# Editing an antibody Fv against an Lrp/AsnC family regulator

The target was an Lrp/AsnC family transcriptional regulator from Paracoccus.

Target sequence: MRPVFVQFRCTPGKTYEVADAIYDREVVSELYSTSGEYDLLAKVYVPEDQDVGHYLSERLFDIPDISRTLTTMTFRAF

Starting Fv, numbered sequentially along each chain: VH: EVKLLESGPGLVQPSQTLSLTCTVSGFSLTSLAVSWVRQPPGKGLEWIAAIYFDGDKDYNSALKSRLSINRDTSKSQVFLKMNSLQTEDTAIYFCTRDDFGGSPNYWGPGTMVTVSS VL: DIQMTQSPPSLSASLGDKVTITCQASQDIDNHLAWYQQKPGKAPRQLIRYASRFRLGTPSRFSGSGSGRDFSFSISNVASEDIASYYCLQSWSGRTFGAGTKLEIK

The two are predicted to dock like this:
Amino acid sequence: MRPVFVQFRCTPGKTYEVADAIYDREVVSELYSTSGEYDLLAKVYVPEDQDVGHYLSERLFDIPDISRTLTTMTFRAF
Amino acid sequence: EVKLLESGPGLVQPSQTLSLTCTVSGFSLTSLAVSWVRQPPGKGLEWIAAIYFDGDKDYNSALKSRLSINRDTSKSQVFLKMNSLQTEDTAIYFCTRDDFGGSPNYWGPGTMVTVSS
Amino acid sequence: DIQMTQSPPSLSASLGDKVTITCQASQDIDNHLAWYQQKPGKAPRQLIRYASRFRLGTPSRFSGSGSGRDFSFSISNVASEDIASYYCLQSWSGRTFGAGTKLEIK
């Protein structure tokens, strides 16, 4: 399992509804509200043998009211 | 996997204090609220109390004078106390994880509490 | 306190029917309305929240609508597994369940 960070930009006024939907998928280990270009930041553990883009798309990216995502891969935790 | 499990005394006598524990896993108490909901046999659902991510509390106004909700975030436990029990307090007591809109979205199996002499 | 008036208290339907349950709030609750299914001897299950937003795993034959004070819940193509009691819940201020609707199949 490797950690991947995903930022979500939500339809205005829908951030909590999206956060609830994200939590319901039971794939995030941590979820935060954030300031700036994006509204939510998630930490997701992806199995090493899976394509990250496909894994996230199947489980998270069909949630209504997500307008943009940014995925950050990680290599090593310190 | 999100799980909630209630534990309590089963049988209590009138005028005694009810103490219930909800043990949660699969989420942090500092992220989402937990509520207590009860259901008298053959009757509808009644919300009792909630404790929010920041420790703030909310109580059913009709029961508030008899209720106390608390938590231990390090043990992933939520506690409910209800004083001055009466036979009308006989019910199944559920703990719930609430969504950000305040609605229960995961429920424990419930624990039966019978108030009888 | 916000009161929730749920109708009808009971319903008898044939398989394949469409049924509708309503809830009316005593004040404006925006979209802070959820719908629950409870089968005998089981904990309730959330089907819909925010008036119309599906919980993951909710069959598409269920639907919810409304805002403000008036809300509807419908089951299209009623099936035998839909035998249950149904409750609305407002979460705008405190929490108030409707009195429930018992669905039976005739």
């Amino acid at each position: 399992m490797r950690p991947v960070f995903v930022q979500f930009r939500c339809t205005p006024g829908k951030t909590y509804e999206v956060a609830d939907a994200i939590y319901d998928r039971e794939v995030v280990s941590e979820l935060y509200s954030t300031s700036g270009e994006y509204d939510l930041l998630a930490k997701v553990y992806v199995p090493e043998d899976q394509d990250v883009g496909h894994y996230l798309s199947e489980r998270l990216f069909d949630i209504p009211d997500i307008s943009r995502t940014l995925t950050t891969m990680t290599f090593r935790a310190f | 996997e999100v799980k909630l499990l209630e534990s309590g005394p089963g049988l209590v006598q009138p005028s005694q204090t009810l103490s219930l524990t909800c043990t949660v896993s699969g989420f942090s108490l500092t992220s989402l609220a937990v509520s207590w909901v009860r259901q008298p046999p053959g009757k509808g659902l009644e919300w009792i109390a909630a404790i929010y991510f920041d420790g703030d509390k909310d109580y059913n106004s009709a029961l508030k004078s008899r209720l106390s909700i608390n938590r231990d975030t390090s043990k992933s436990q939520v506690f409910l106390k209800m004083n001055s029990l009466q036979t009308e307090d006989t019910a199944i007591y559920f703990c719930t994880r609430d969504d950000f809109g305040g609605s229960p979205n995961y429920w424990g199996p419930g624990t039966m509490v019978t108030v009888s002499s | 306190d916000i009161q929730m008036t749920q109708s009808p208290p009971s319903l008898s339907a044939s398989l394949g029917d469409k049924v509708t349950i309503t809830c009316q709030a005593s004040q404006d609750i925006d979209n802070h309305l959820a719908w629950y299914q409870q089968k005998p001897g089981k904990a309730p299950r959330q089907l819909i929240r925010y008036a119309s937003r599906f919980r993951l795993g909710t069959p598409s034959r269920f639907s919810g609508s409304g805002s403000g004070r008036d809300f509807s819940f419908s089951i299209s193509n009623v099936a035998s597994e839909d035998i249950a009691s149904y409750y609305c819940l407002q979460s705008w201020s405190g929490r108030t369940f409707g009195a429930g609707t018992k669905l039976e199949i005739k």

Nothing was tested at the bench, so all structures and binding changes here are computed predictions.

## Round 1: heavy-chain Y106L and light-chain R49N

Heavy-chain Y106L with light-chain R49N was predicted to diminish binding, so the starting design remained the incumbent. Y106, in CDR-H3, had hydrogen-bonded to target E26, while framework R49 had lain against target D20 and formed a salt bridge with D24. Neither shorter replacement kept a steady contact, and heavy-chain V2 lost its backbone hydrogen bond to E26. Either edit could have been responsible.

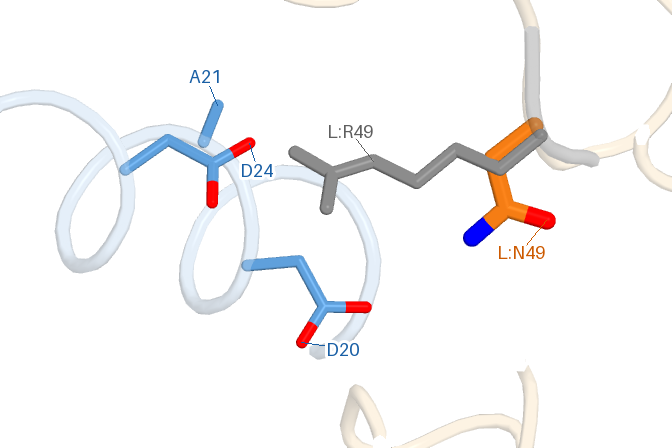
Light-chain R49N near target D20, A21 and D24, with the old side chain gray, the new one orange and target residues blue. Here and below, any dashes link polar atoms that lie close in one sampled model; a bond that most other predictions lack is treated as absent in the text.

## Round 2: light-chain Y50Q

With light-chain Y50Q, computed binding went down sharply, and the edit was dropped. The CDR-L2 tyrosine had rested against E17 and hydrogen-bonded to D20 on a target helix. The variant could not be placed reliably on the target. Glutamine can also form hydrogen bonds, so the ring's shape and reach probably mattered.

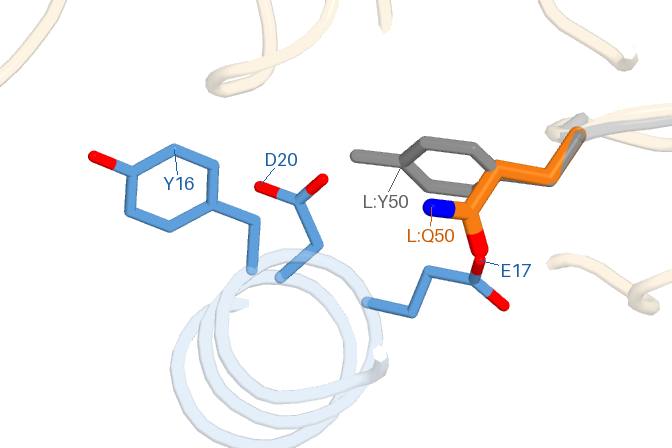
Light-chain Y50Q, overlaid on the earlier pose, with target Y16, E17 and D20.

## Round 3: heavy-chain F100Y and light-chain Y50N

The variant carrying heavy-chain F100Y and light-chain Y50N was expected to be a far weaker binder and was discarded. F100, in CDR-H3, had nestled against target Y16, A19, D20 and Y23, with a backbone hydrogen bond to D20. No trustworthy pose emerged for the variant. Round 2 made the loss of Y50 a plausible cause, though F100Y may have contributed.

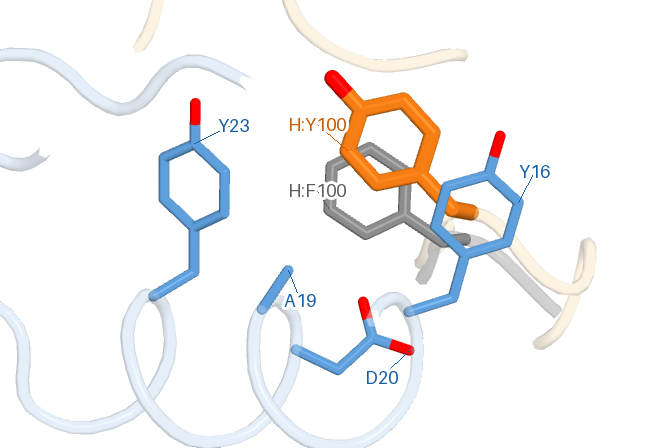
Heavy-chain F100Y, overlaid on the earlier pose, with target Y16, A19, D20 and Y23.

## Round 4: heavy-chain D99T

Heavy-chain D99T was predicted to boost binding, and this variant became the incumbent. The CDR-H3 aspartate had pressed against target D20, bringing negative charges together. Threonine kept the contact without the charge, which probably relieved repulsion. The gain came even though light-chain R49 no longer lay against D20 and light-chain R55 lost its contact and salt bridge with D24.

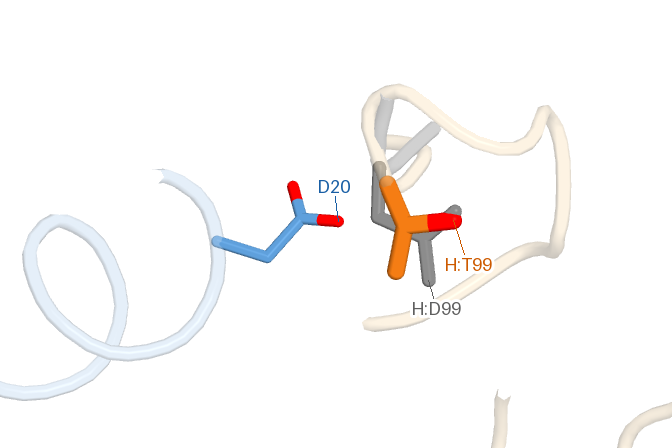
Heavy-chain D99T beside target D20.

## Round 5: heavy-chain L32Y and light-chain N31K

Pairing heavy-chain L32Y with light-chain N31K sent computed binding steeply down, and neither was kept. In the incumbent, L32 of CDR-H1 had leaned on target Y23, and N31 of CDR-L1 had hydrogen-bonded to target E17. The variant's pose was too uncertain to interpret. Tyrosine may have been too bulky, or lysine a poor geometric fit despite its complementary charge.

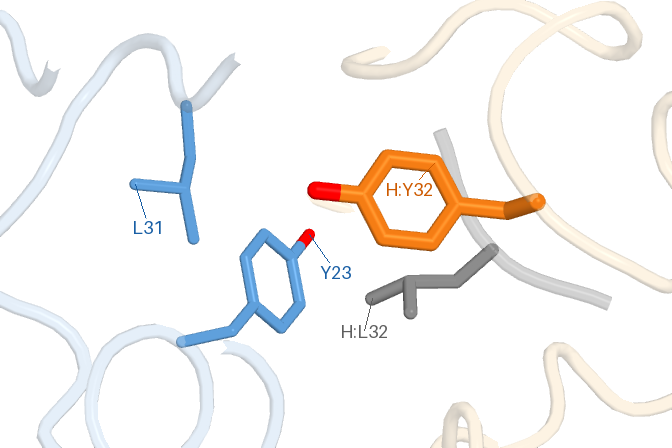
Heavy-chain L32Y with target Y23 and L31.

## Round 6: light-chain R53H

Light-chain R53H was expected to yield a weaker binder, leaving the incumbent in place. The CDR-L2 arginine had lain along target E17, formed salt bridges with E17 and D65, and hydrogen-bonded to the backbone of P64. Histidine still touched and hydrogen-bonded to E17. Shorter and mostly neutral, it apparently could not link the target's helix to the neighboring loop as arginine had.

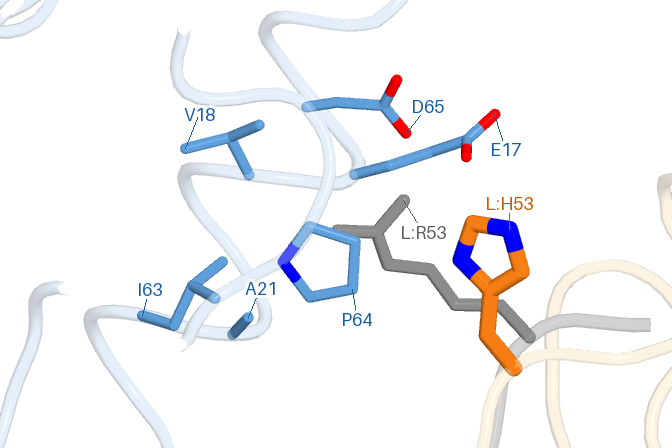
Light-chain R53H with target residues including E17, P64 and D65.

## Round 7: heavy-chain F100Y and light-chain R49F

Computed binding went down for heavy-chain F100Y combined with light-chain R49F, and the pair was set aside. Y100 kept the backbone hydrogen bond to target D20 but lost phenylalanine's snug fit along the helix. F49 lay against target D20, A21 and D24 but could not supply arginine's salt bridge to D24.

Elsewhere, heavy-chain G101 and light-chain Y50 gained contacts with D20, and light-chain R55 with D24, while heavy-chain V2 and L32 let go of E26 and Y23. The new contacts seemingly did not make up for those lost.

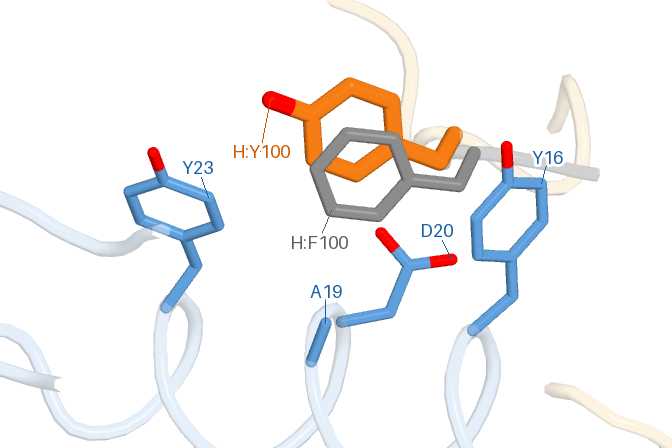
Heavy-chain F100Y with target Y16, A19, D20 and Y23.

## Round 8: heavy-chain S31R and Y52D

Together, heavy-chain S31R and Y52D were expected to make a stronger binder, and both joined D99T in the incumbent. S31, in CDR-H1, had only grazed target Y23. The longer arginine reached a target strand, hydrogen-bonding to the backbone of L31 and to Y32, against which it also rested. Heavy-chain Y106 additionally settled against target E26.

Position 52, in CDR-H2, made no steady target contact before or after. The arginine therefore offered the more visible explanation, but neither edit was tested alone.

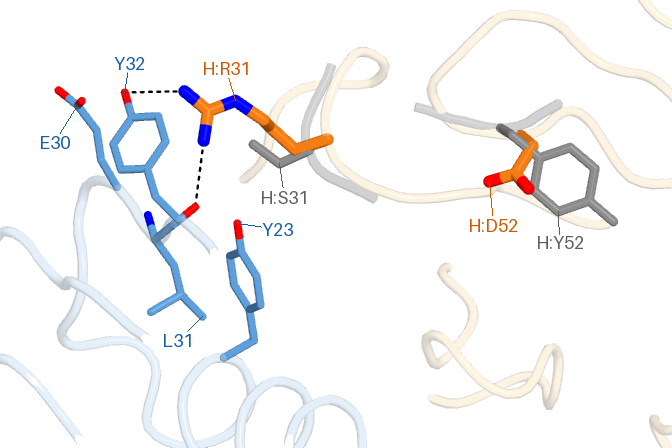
Heavy-chain S31R and Y52D with target Y23, E30, L31 and Y32.

## Round 9: heavy-chain R31P and F100W

Heavy-chain R31P plus F100W was predicted to diminish binding and was not carried forward. Proline, whose side chain cannot donate hydrogen bonds, gave up arginine's hold on the target strand. Tryptophan kept phenylalanine's contacts except the one with target A19.

Heavy-chain F27 and L29 picked up contacts with target V28 and Y23, but heavy-chain V2 and L32 no longer rested on E26 and Y23, and heavy-chain R97 lost its salt bridge to D24. The outcome fitted a useful role for R31, without excluding a cost from the larger ring.

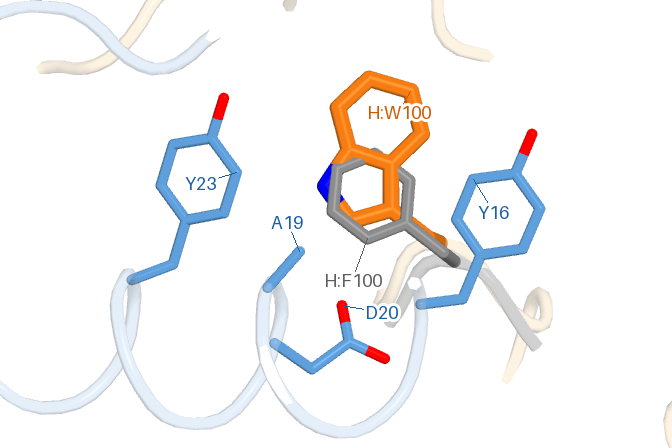
Heavy-chain F100W with target Y16, A19, D20 and Y23.

## Round 10: heavy-chain F100L and Y106F

Computed binding went up with heavy-chain F100L and Y106F, and both entered the incumbent. Leucine kept the contacts with target Y16 and D20, including the backbone hydrogen bond, but no longer reached A19 or Y23. F106 still rested on target E26, having lost the tyrosine's hydrogen bonds to E26 and the backbone of D24.

Light-chain R49 gained a hydrogen bond to the backbone of D20, while heavy-chain R97 lost its salt bridge to D24. These mostly subtractive changes did not explain the gain, and neither edit could be credited separately.

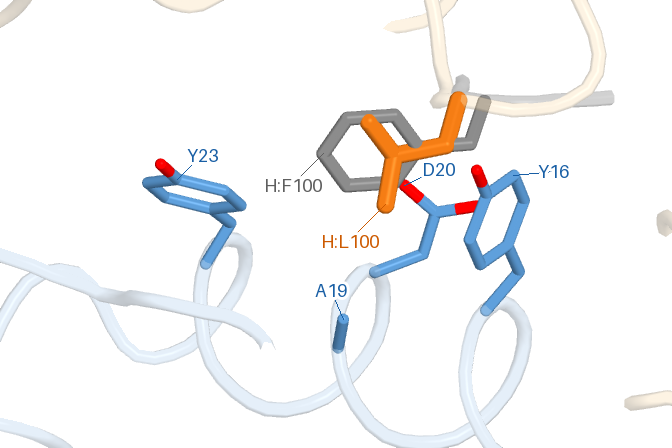
Heavy-chain F100L with target Y16, A19, D20 and Y23.

## Round 11: heavy-chain L32V and light-chain R53H

A much weaker binder was expected from heavy-chain L32V with light-chain R53H, so the incumbent stood. The shorter valine only brushed target Y23, where leucine had sat firmly. Histidine stayed against target E17 but lacked arginine's salt bridges and its hydrogen bond to the P64 backbone. R53H alone had been unfavorable in round 6, and valine may have added to the cost, although the incumbent had changed since then.

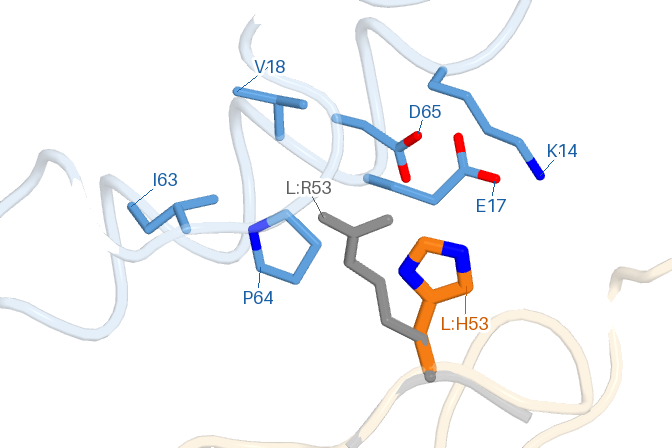
Light-chain R53H with target residues including K14, E17, P64 and D65.

## Round 12: heavy-chain L100I and light-chain R49F

Heavy-chain L100I and light-chain R49F were predicted to diminish binding greatly, and both were rejected. Isoleucine kept leucine's contacts and added target A19 and Y23. F49 lay against target D20 and A21, without arginine's salt bridge to D24 or hydrogen bond to the D20 backbone.

The contacts gained elsewhere in round 7 reappeared, but heavy-chain V2 no longer rested on E26, and heavy-chain R31 and N105 lost hydrogen bonds to target L31 and D24. Broader contact at position 100 thus guaranteed nothing. R49F was a suspect in both rounds, though never isolated.

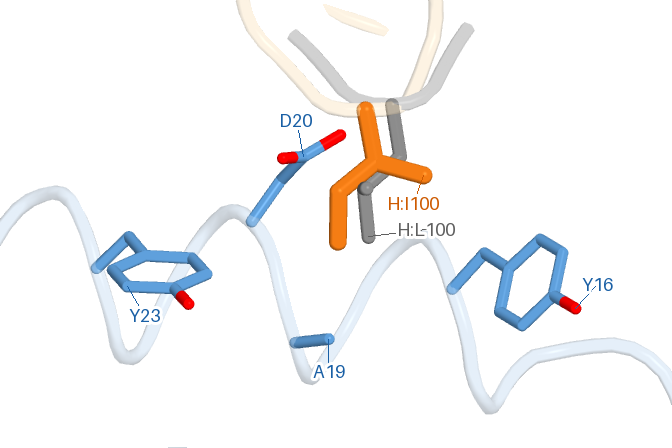
Heavy-chain L100I with target Y16, A19, D20 and Y23.

## Round 13: light-chain F54R

Light-chain F54R left computed binding essentially unchanged and was not adopted. Neither residue made steady contact with the target from this CDR-L2 position. An added positive charge apparently offered little without an acidic partner in reach.

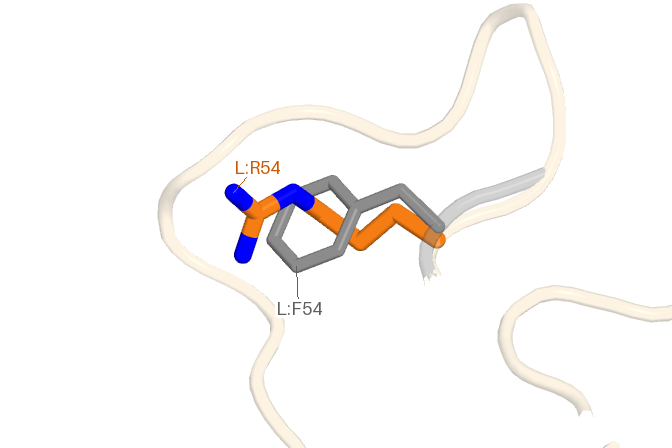
Light-chain F54R, with no target residue close enough to draw.

## Round 14: light-chain H32R and F54R

Light-chain H32R together with F54R was expected to bind about as well as the incumbent, which was retained. Position 32, in CDR-L1, had no steady target contact as histidine or arginine, and position 54 again had none. Further positive charge did not appear to help.

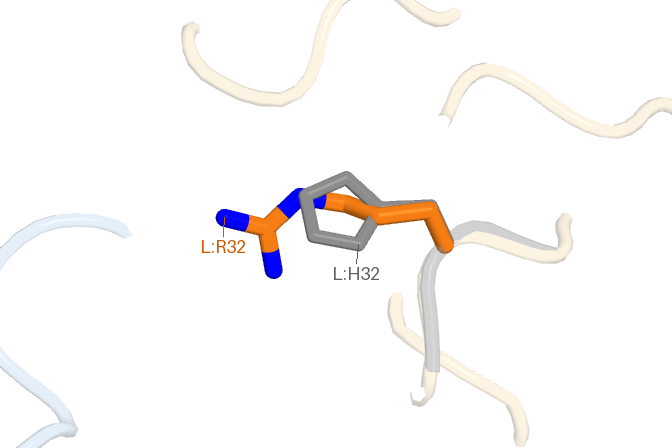
Light-chain H32R, with no target residue near enough to show.

## Round 15: heavy-chain A33G and light-chain W92Y

Computed binding held about level with heavy-chain A33G and light-chain W92Y, and the incumbent stayed. These positions, in CDR-H1 and CDR-L3, made no lasting target contact before or after. Heavy-chain R97 regained its salt bridge to target D24 and heavy-chain L100 touched A19, without a clear predicted benefit.

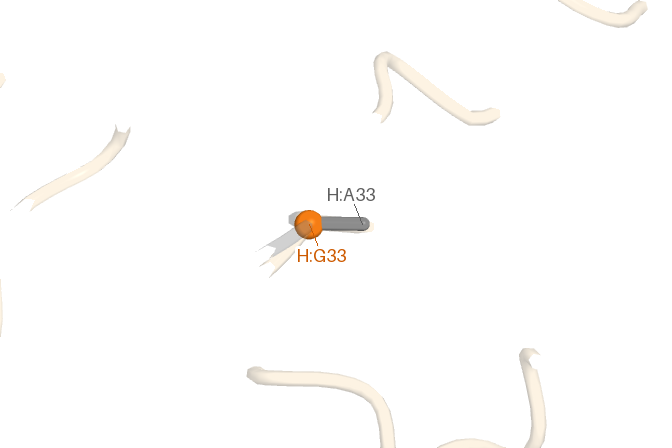
Heavy-chain A33G, with no target residue close enough to draw.

## Round 16: heavy-chain L32I and light-chain Y50K

Combining heavy-chain L32I with light-chain Y50K was predicted to diminish binding severely, and the pair was discarded. L32 had supported target Y23, and Y50 had engaged target E17 and D20, but the variant had no dependable pose. Lysine might have seemed suited to those acidic residues, yet every variant lacking Y50 fared badly. Isoleucine's different branching may also have hurt.

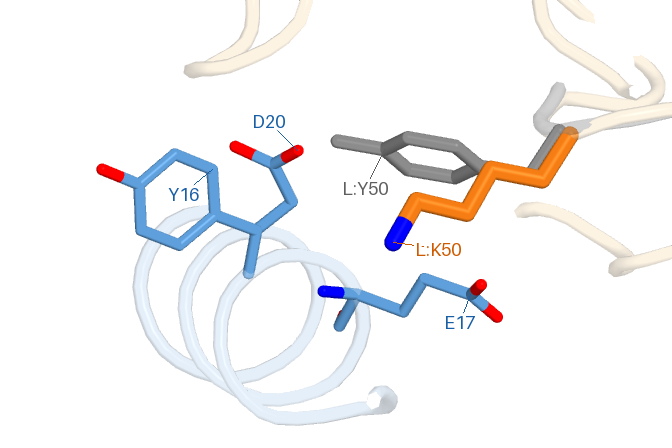
Light-chain Y50K, overlaid on the earlier pose, with target Y16, E17 and D20.

## The resulting design and the target's preferences

The best design was the incumbent from round 10, carrying heavy-chain S31R, Y52D, D99T, F100L and Y106F with an unchanged light chain. It was expected to be a far stronger binder than the start, and its interface was modelled with confidence.

Final Fv: VH: EVKLLESGPGLVQPSQTLSLTCTVSGFSLTRLAVSWVRQPPGKGLEWIAAIDFDGDKDYNSALKSRLSINRDTSKSQVFLKMNSLQTEDTAIYFCTRDTLGGSPNFWGPGTMVTVSS VL: DIQMTQSPPSLSASLGDKVTITCQASQDIDNHLAWYQQKPGKAPRQLIRYASRFRLGTPSRFSGSGSGRDFSFSISNVASEDIASYYCLQSWSGRTFGAGTKLEIK

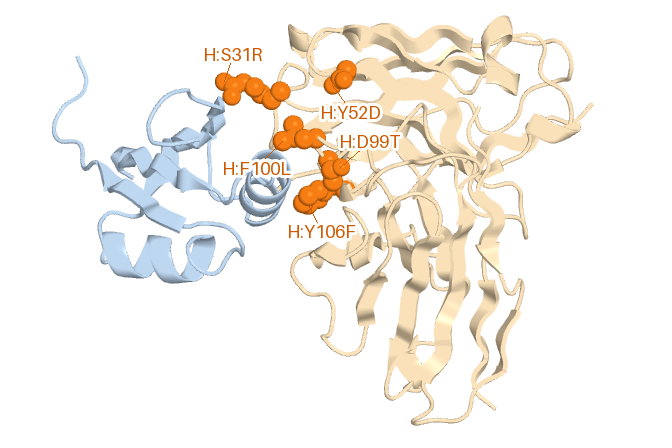
The whole final complex, with the target pale blue, the binder pale orange and side chains differing from the start as orange spheres.

The predictions favored meeting the target's acidic helix with precisely placed partners. On the light chain, that meant tyrosine at 50 against target E17 and D20, and arginine at 53 spanning E17 and D65. Light-chain R49 and R55 formed salt bridges with target D24, which also hydrogen-bonded to heavy-chain N105.

On the heavy chain, the clearest preference was for neutral threonine over aspartate at 99, beside target D20. Edits tested only in pairs suggested arginine at 31 to reach the target strand, leucine at 32 against Y23, leucine at 100 against Y16 and D20, and phenylalanine at 106 alongside V2 at target E26.

The predictions argued against placing negative charge beside target D20, replacing light-chain Y50 or shortening light-chain R53. Variants that replaced light-chain R49 or heavy-chain L32, or put a larger ring at heavy-chain 100, also fared worse, though always with a second edit. Positive charge was favored where it reached a partner on the target, and brought no computed gain where it did not.